Biochemist: The target is an XVIPCD domain-containing protein from Xanthomonadaceae: MPGREHPLFEQAMRGLDKLGPEAGGYRNDDEKERIAGALALSAQESTPPLKEIHDVVASKVNGNLFAVWTNPGNNMDMMHTNVDKAQAVNQPLPDSLARLDVAAQNNAQQQDQDQQQAQNRNASAARMA

The starting design is a 63-residue minibinder: SELRRRIQEIIRRFSPGMQASIRRVLAKSGKSPEDVLNMLEFILTRGSDRPASDLEKILKSFQ

Computed backbone of the complex, before any changes:
């Protein structure tokens, strides 16, 4: 299935493997993949987006899972996003992966526009000389 | 108001010093009540296996 190779999805799957089925809220591989898709999508849609998922943890307070990015230069500096386990296990994987792909395309398009504006600025400055 | 009540219940689970720090961050943050709940849930979750001094540093990363 396209989108299974997305780094955030693979990282969420790895985090759920470490967490285990009881804490992770999945009973089989299909449910695990649905939860991983929901986590990856939530990470991509965050403001700002998580570029990587380093850990998946179960909330001590409620039925949420957290996807966590930790700054490698400062382990007190973290970003997180959450999903509700019951909602995540019922979120269809194809929907999550399709939305994840759209977000990746939008980010790439924005970067191209930023580079083009920088190139136009440099060209204008060169002509002033 | 239900989210605000749940927020106050979570805040009470922290030390008094952390409660003061949390209220200070929330006064400036502009976060929605749901986002505040999620942040506090996360800090409680990560703080269960960390020293109390780490919790304040982690909290400041969300300013």
């Amino acid at each position: 299935m396209p989108g299974r190779e997305h780094p955030l999805f693979e990282q969420a799957m790895r985090g759920l493997d470490k967490l285990g089925p009881e804490a992770g809220g999945y009973r089989n591989d299909d449910e695990k993949e649905r939860i991983a898709g929901a986590l990856a999508l939530s990470a991509q849609e965050s403001t700002p987006p998580l570029k990587e998922i380093h850990d998946v943890v179960a909330s001590k307070v409620n039925g949420n899972l957290f996807a966590v990015w930790t700054n490698p230069g400062n382990n007190m500096d973290m970003m997180h996003t959450n999903v509700d386990k019951a909602q995540a296990v019922n979120q269809p994987l194809p929907d999550s992966l399709a939305r994840l792909d759209v977000a990746a395309q939008n980010n790439a398009q924005q970067q191209d526009q930023d580079q083009q504006q920088a190139q136009n600025r440099n060209a204008s400055a060169a002509r002033m000389a | 108001s239900e989210l605000r009540r749940r927020i106050q219940e979570i805040i009470r689970r922290f030390s008094p010093g952390m409660q003061a720090s949390i209220r200070r961050v929330l006064a400036k943050s502009g976060k929605s009540p749901e986002d505040v709940l999620n942040m506090l849930e996360f800090i409680l979750t990560r703080g269960s296996d960390r020293p109390a001094s780490d919790l304040e540093k982690i909290l400041k990363s969300f300013q």

Where do they meet?

Structural biologist: On target strands bearing V57, F66, V68, M78 and H80, and loops including S59 through N62 and M76. Binder helix 3 supplies E41, F42 and T45, while helix 4 rests against target M76, M78 and H80. Every structure and binding effect here, however believable, is computed rather than measured. Each variant is compared with the parent, the best design so far.

Biochemist: What does L37Y/R46M/S61N do?

Structural biologist: Computed binding goes up, and this becomes the parent. In helix 3, Y37 grazes target V61 and N62, and M46 packs against target V57, which arginine only brushed. In helix 4, N61 turns serine's faint contacts into a hydrogen bond to the target M76 backbone and packing on D77. Any of these could contribute.

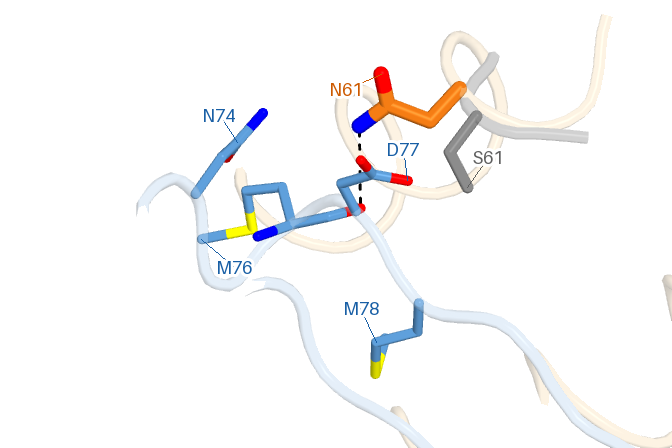
S61N near target M76 and D77, with the old side chain gray, the new orange and target residues blue. In every panel, a dashed line is a polar contact in that particular model; the text counts only contacts that most of the models share.

Biochemist: And E41L/T45Q/F62H?

Structural biologist: It is predicted to bind more weakly. Leucine cannot make E41's hydrogen bonds to target S59, N62 and N64, and Q45 loses threonine's bond to the target K60 backbone. H62 gains a hydrogen bond to target H80, apparently too little compensation.

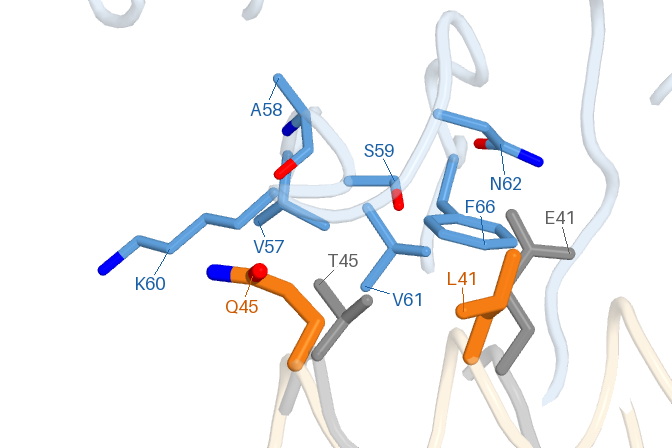
E41L/T45Q beside target V57 through N62 and F66.

Biochemist: What about E41R/M46V/I58T?

Structural biologist: The modelled interaction gets far weaker, with no reliable pose. Reversing E41's charge could disrupt its hydrogen bonds, while smaller side chains at 46 and 58 could weaken packing on target V57, M76 and M78.

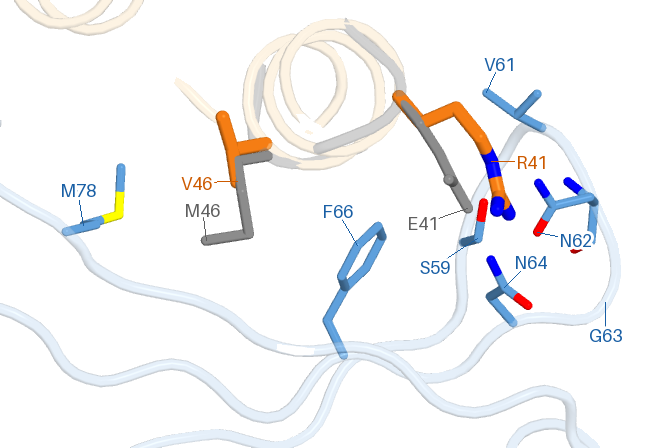
E41R/M46V near target S59, N62, N64 and M78, with the variant laid onto the parent's pose.

Biochemist: L44N, in helix 3?

Structural biologist: That is predicted to be harmful. Leucine packs against target V61, whereas asparagine only skims K60 and V61, and binder R13 and T45 lose their bonds to the target K60 backbone. A small polar group probably covers this loop poorly.

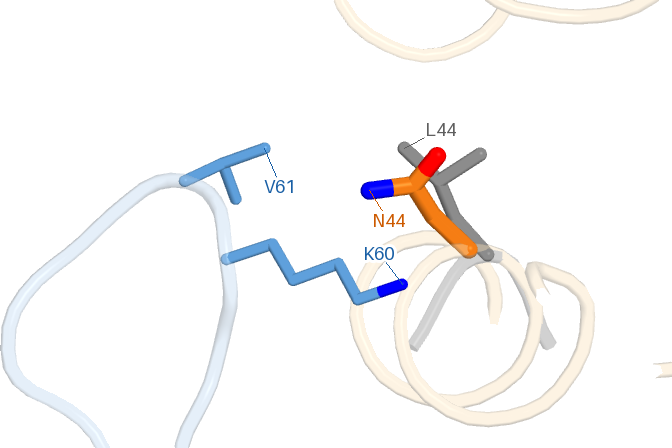
L44N beside target K60 and V61.

Biochemist: How does R13S/R50K fare?

Structural biologist: Computed binding goes down. In helix 1, serine loses R13's hydrogen bond to the target K60 backbone, and binder I10 comes off target V61. Loop residue 50 makes only faint contact either way, so I suspect position 13, without proof.

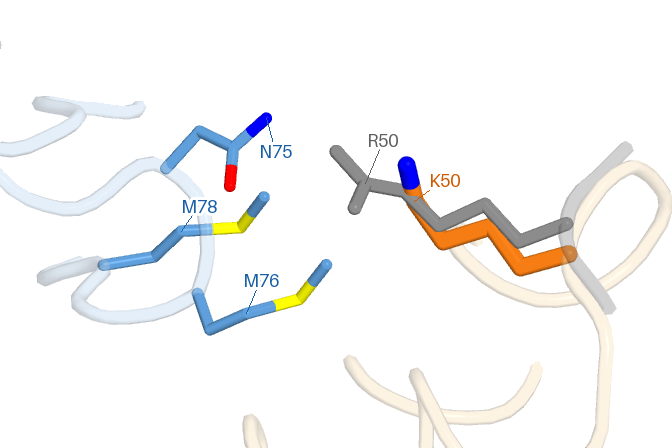
R50K near target N75, M76 and M78.

Biochemist: Take E41I/F42Y/K57I.

Structural biologist: It is predicted to bind much worse, and its placement is uncertain. Isoleucine removes E41's hydrogen-bonding group, and tyrosine adds a hydroxyl where F42 meets target F66, V68, M78 and H80. K57's packing on target M76 may change too.

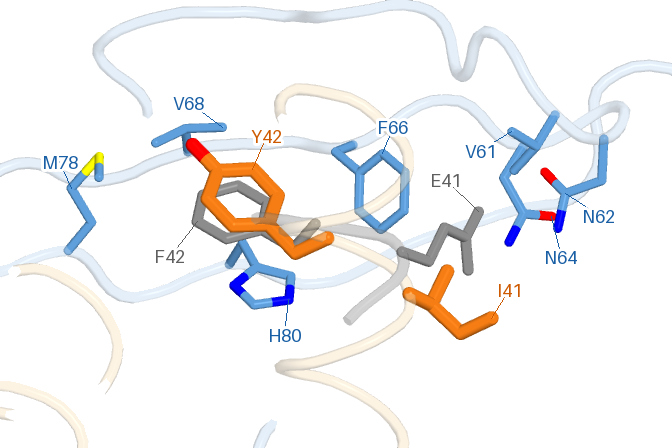
F42Y/E41I near target N62, N64, F66, V68 and H80.

Biochemist: What happens with S48I/I58L?

Structural biologist: The modelled interaction gets weaker. I48 gives up serine's hydrogen bond to target K60, and L58 keeps target M76 but loses M78. Binder K57 also leaves target M76. Either edit could be responsible.

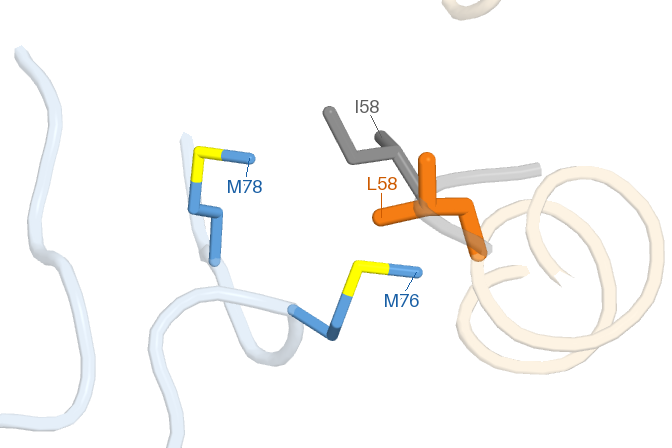
I58L beside target M76 and M78.

Biochemist: And F42I by itself?

Structural biologist: The variant is predicted to bind worse. Isoleucine still meets target F66, V68 and H80 but misses M78, and binder I10 and E41 lose their packing on target V61. The broad phenyl ring seems to fill this largely hydrophobic patch better.

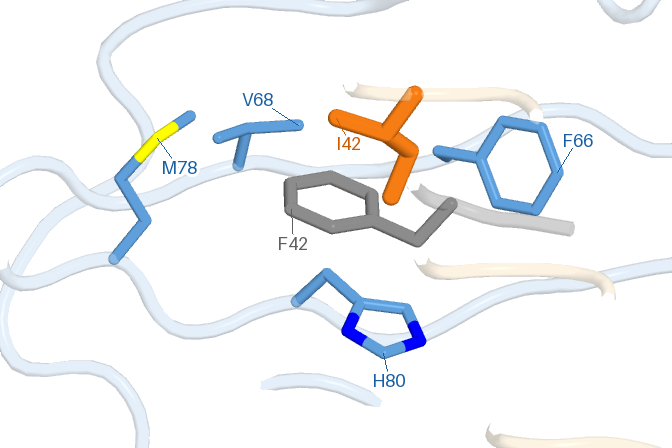
F42I among target F66, V68, M78 and H80.

Biochemist: T45L/N61D?

Structural biologist: Computed binding goes down sharply, leaving no trustworthy pose. Leucine lacks the hydroxyl that probably links T45 to the target K60 backbone. Aspartate loses N61's side-chain hydrogen-bond donor and could repel target D77. I can't separate the two effects.

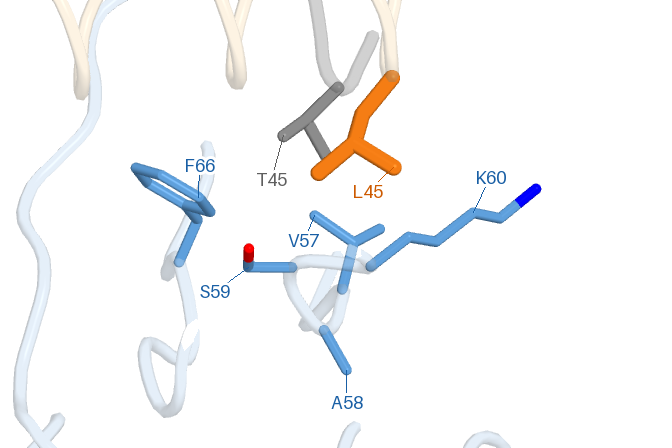
T45L near target V57, S59, K60 and F66.

Biochemist: What of F42L/K57R/F62Y?

Structural biologist: This is predicted to be very harmful, and the binder has no dependable position. Losing the ring at 42 fits the F42I result, but the helix 4 edits also alter side chains that rest on target M76 and H80.

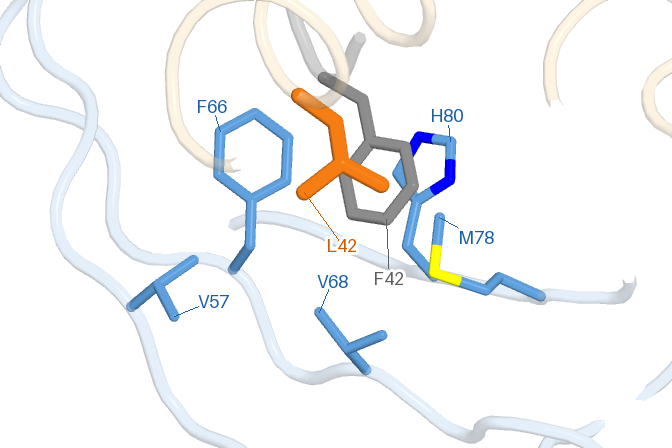
F42L near target F66, V68, M78 and H80.

Biochemist: How about R13Q/R50W/D54E?

Structural biologist: It is predicted to bind more weakly. W50 gains packing on target M78, and E54 keeps aspartate's contact with M76. However, Q13 loses the bond to the target K60 backbone and binder F62 leaves target H80, which may outweigh the gain.

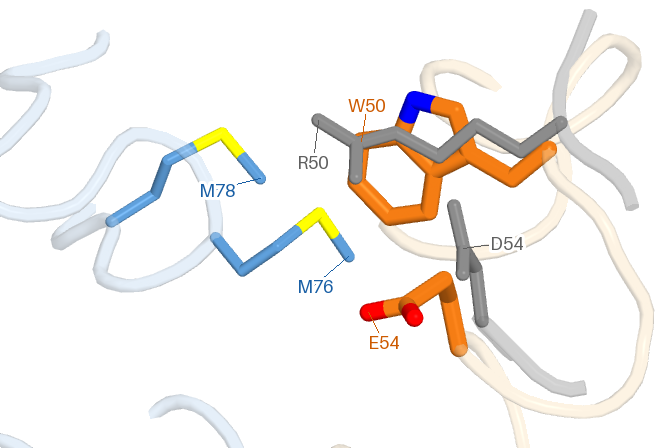
R50W/D54E beside target M76 and M78, with the old binder laid onto the new pose.

Biochemist: What does L44Y do?

Structural biologist: The modelled interaction gets stronger, and Y44 is carried forward. Leucine packs on target V61, while tyrosine covers K60 as well, plausibly laying its ring along lysine's hydrocarbon chain. Together with L44N, this suggests the loop favors a large packing surface.

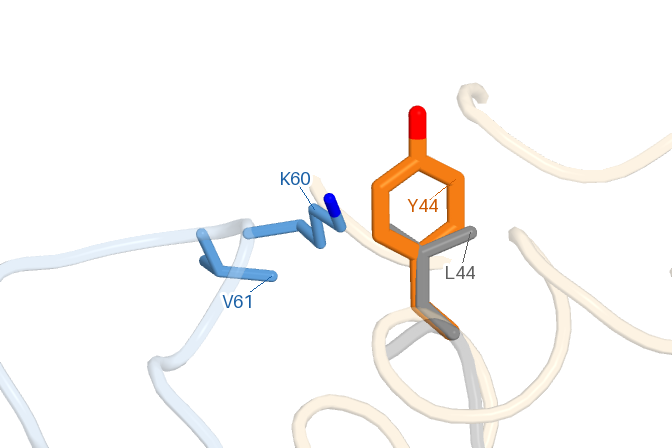
L44Y beside target K60 and V61.

Biochemist: And N38D/L55Q, in helices 3 and 4?

Structural biologist: It is predicted to bind far more tightly, making it the new parent. Residue 38 only grazes target H80 and N82 before and after, and 55 has no lasting target contact. Binder D49 gains a salt bridge to target K60, but the edited residues' own contacts don't explain the result.

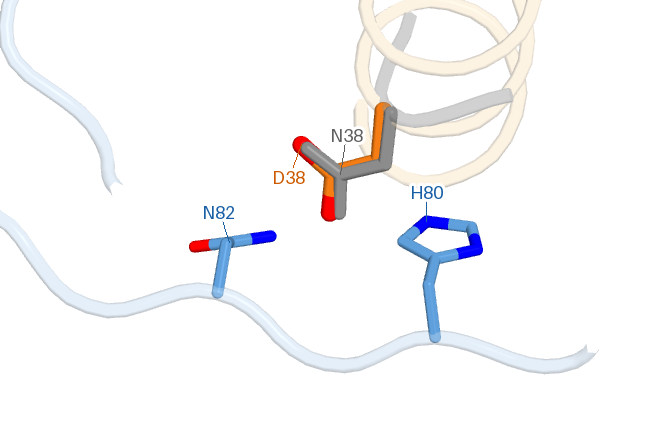
N38D near target H80 and N82.

Biochemist: What about I10V/E56K?

Structural biologist: Computed binding stays about level, so the parent remains. In helix 1, the shorter valine nearly loses target V61, but binder R13 now packs there. Position 56 in helix 4 has no persistent target contact with either charge.

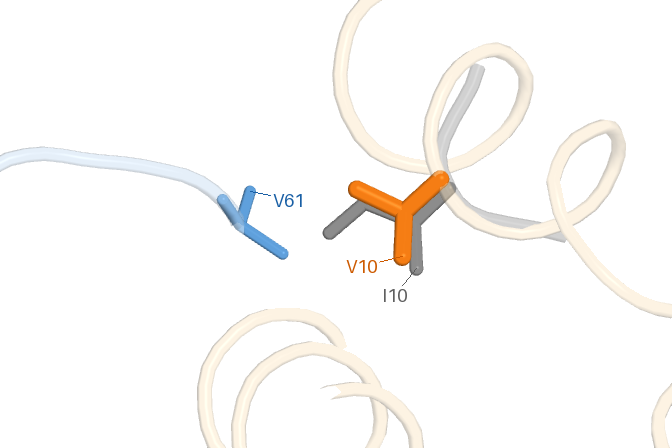
I10V beside target V61.

Biochemist: R4E/K57A?

Structural biologist: The pair is predicted to be harmless, though without gain. Position 4 in helix 1 stays clear of the target. Alanine still packs on target M76, suggesting that K57's length and charge are dispensable.

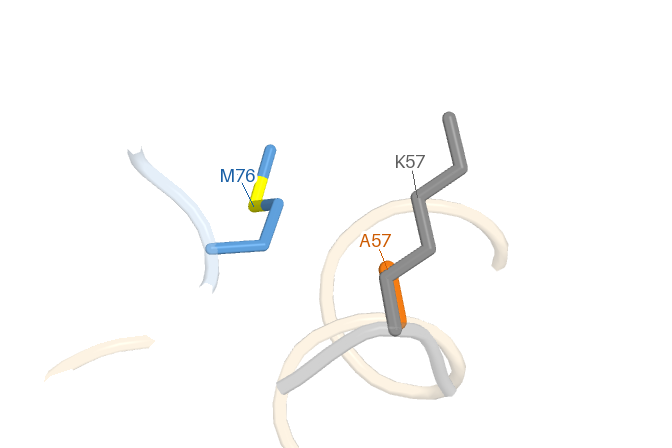
K57A beside target M76.

Biochemist: And R4E alone?

Structural biologist: The modelled interaction is essentially unchanged. Neither side chain holds a target contact, which probably explains why reversing the charge matters so little. It also suggests R4E was not masking an effect of K57A.

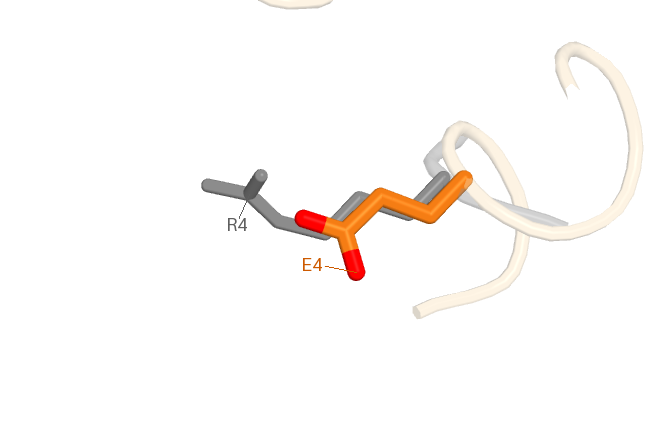
R4E, with no target residue close enough to draw.

Biochemist: How does R13N/K57R/I58T fare?

Structural biologist: It is predicted to bind much more weakly. N13 loses the target, though R13 only brushes it in this parent, and R57 keeps target M76. Smaller, polar T58 scarcely reaches target M76 and M78, and binder N61 comes off target D77. I suspect I58T most, though it never appears alone.

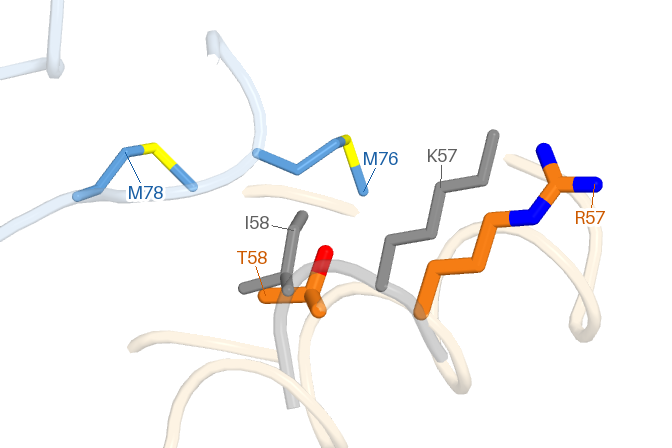
I58T/K57R beside target M76 and M78.

Biochemist: And I10V alone?

Structural biologist: It is predicted to bind about as well, and the parent stays. Again valine loosens the contact with target V61 while binder R13 packs there, perhaps compensating.

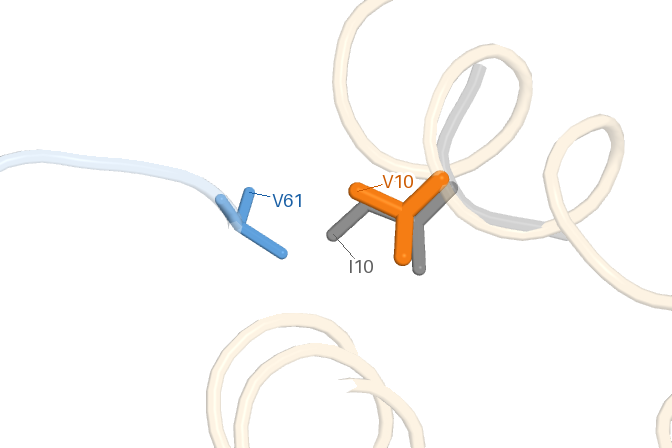
I10V next to target V61.

Biochemist: Which design comes out best overall?

Structural biologist: The one carrying L37Y/N38D/L44Y/R46M/L55Q/S61N, predicted to bind far better than the start, with a confidently modelled interface: SELRRRIQEIIRRFSPGMQASIRRVLAKSGKSPEDVYDMLEFIYTMGSDRPASDQEKILKNFQ

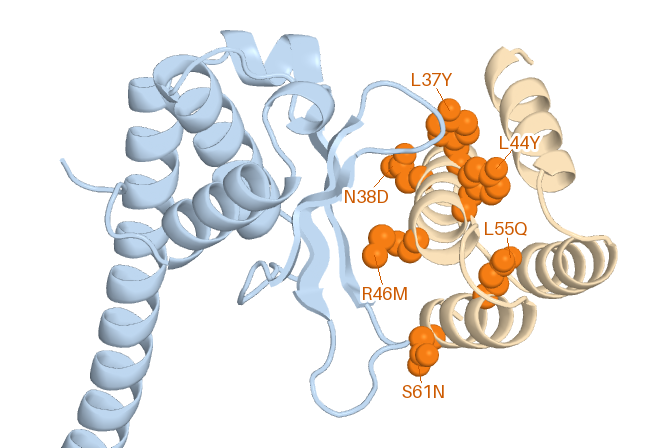
The final complex, target pale blue and binder pale orange, with side chains that differ from the start as orange spheres.

Biochemist: So what does this target want from a binder?

Structural biologist: The predictions favor hydrophobic cover for its strands and methionines. That means phenylalanine at binder 42 against target F66, V68, M78 and H80, with M46 over target V57, V68 and M78, I58 on target M76 and M78, and F62 on target H80.

Along the target's S59 to N64 stretch, they favor polar partners: binder E41 bonding to S59, N62 and N64, Y37 to N62, and T45, S48 and D49 engaging K60, with tyrosine at 44 packing alongside. Binder N61 supplies a bond to the target M76 backbone. D38 and Q55 are favored as a pair, for unclear reasons.

Only positions 42 and 44 have single edits showing their importance, so the other preferences are less certain. The predictions argue against replacing F42 with an aliphatic residue, putting a small polar one at 44 or 58, or stripping the hydrogen-bonding groups from 41, 45 and 48. Replacing R13 also accompanies weaker computed binding each time, while binder positions 4, 10, 56 and 57 tolerate at least some change.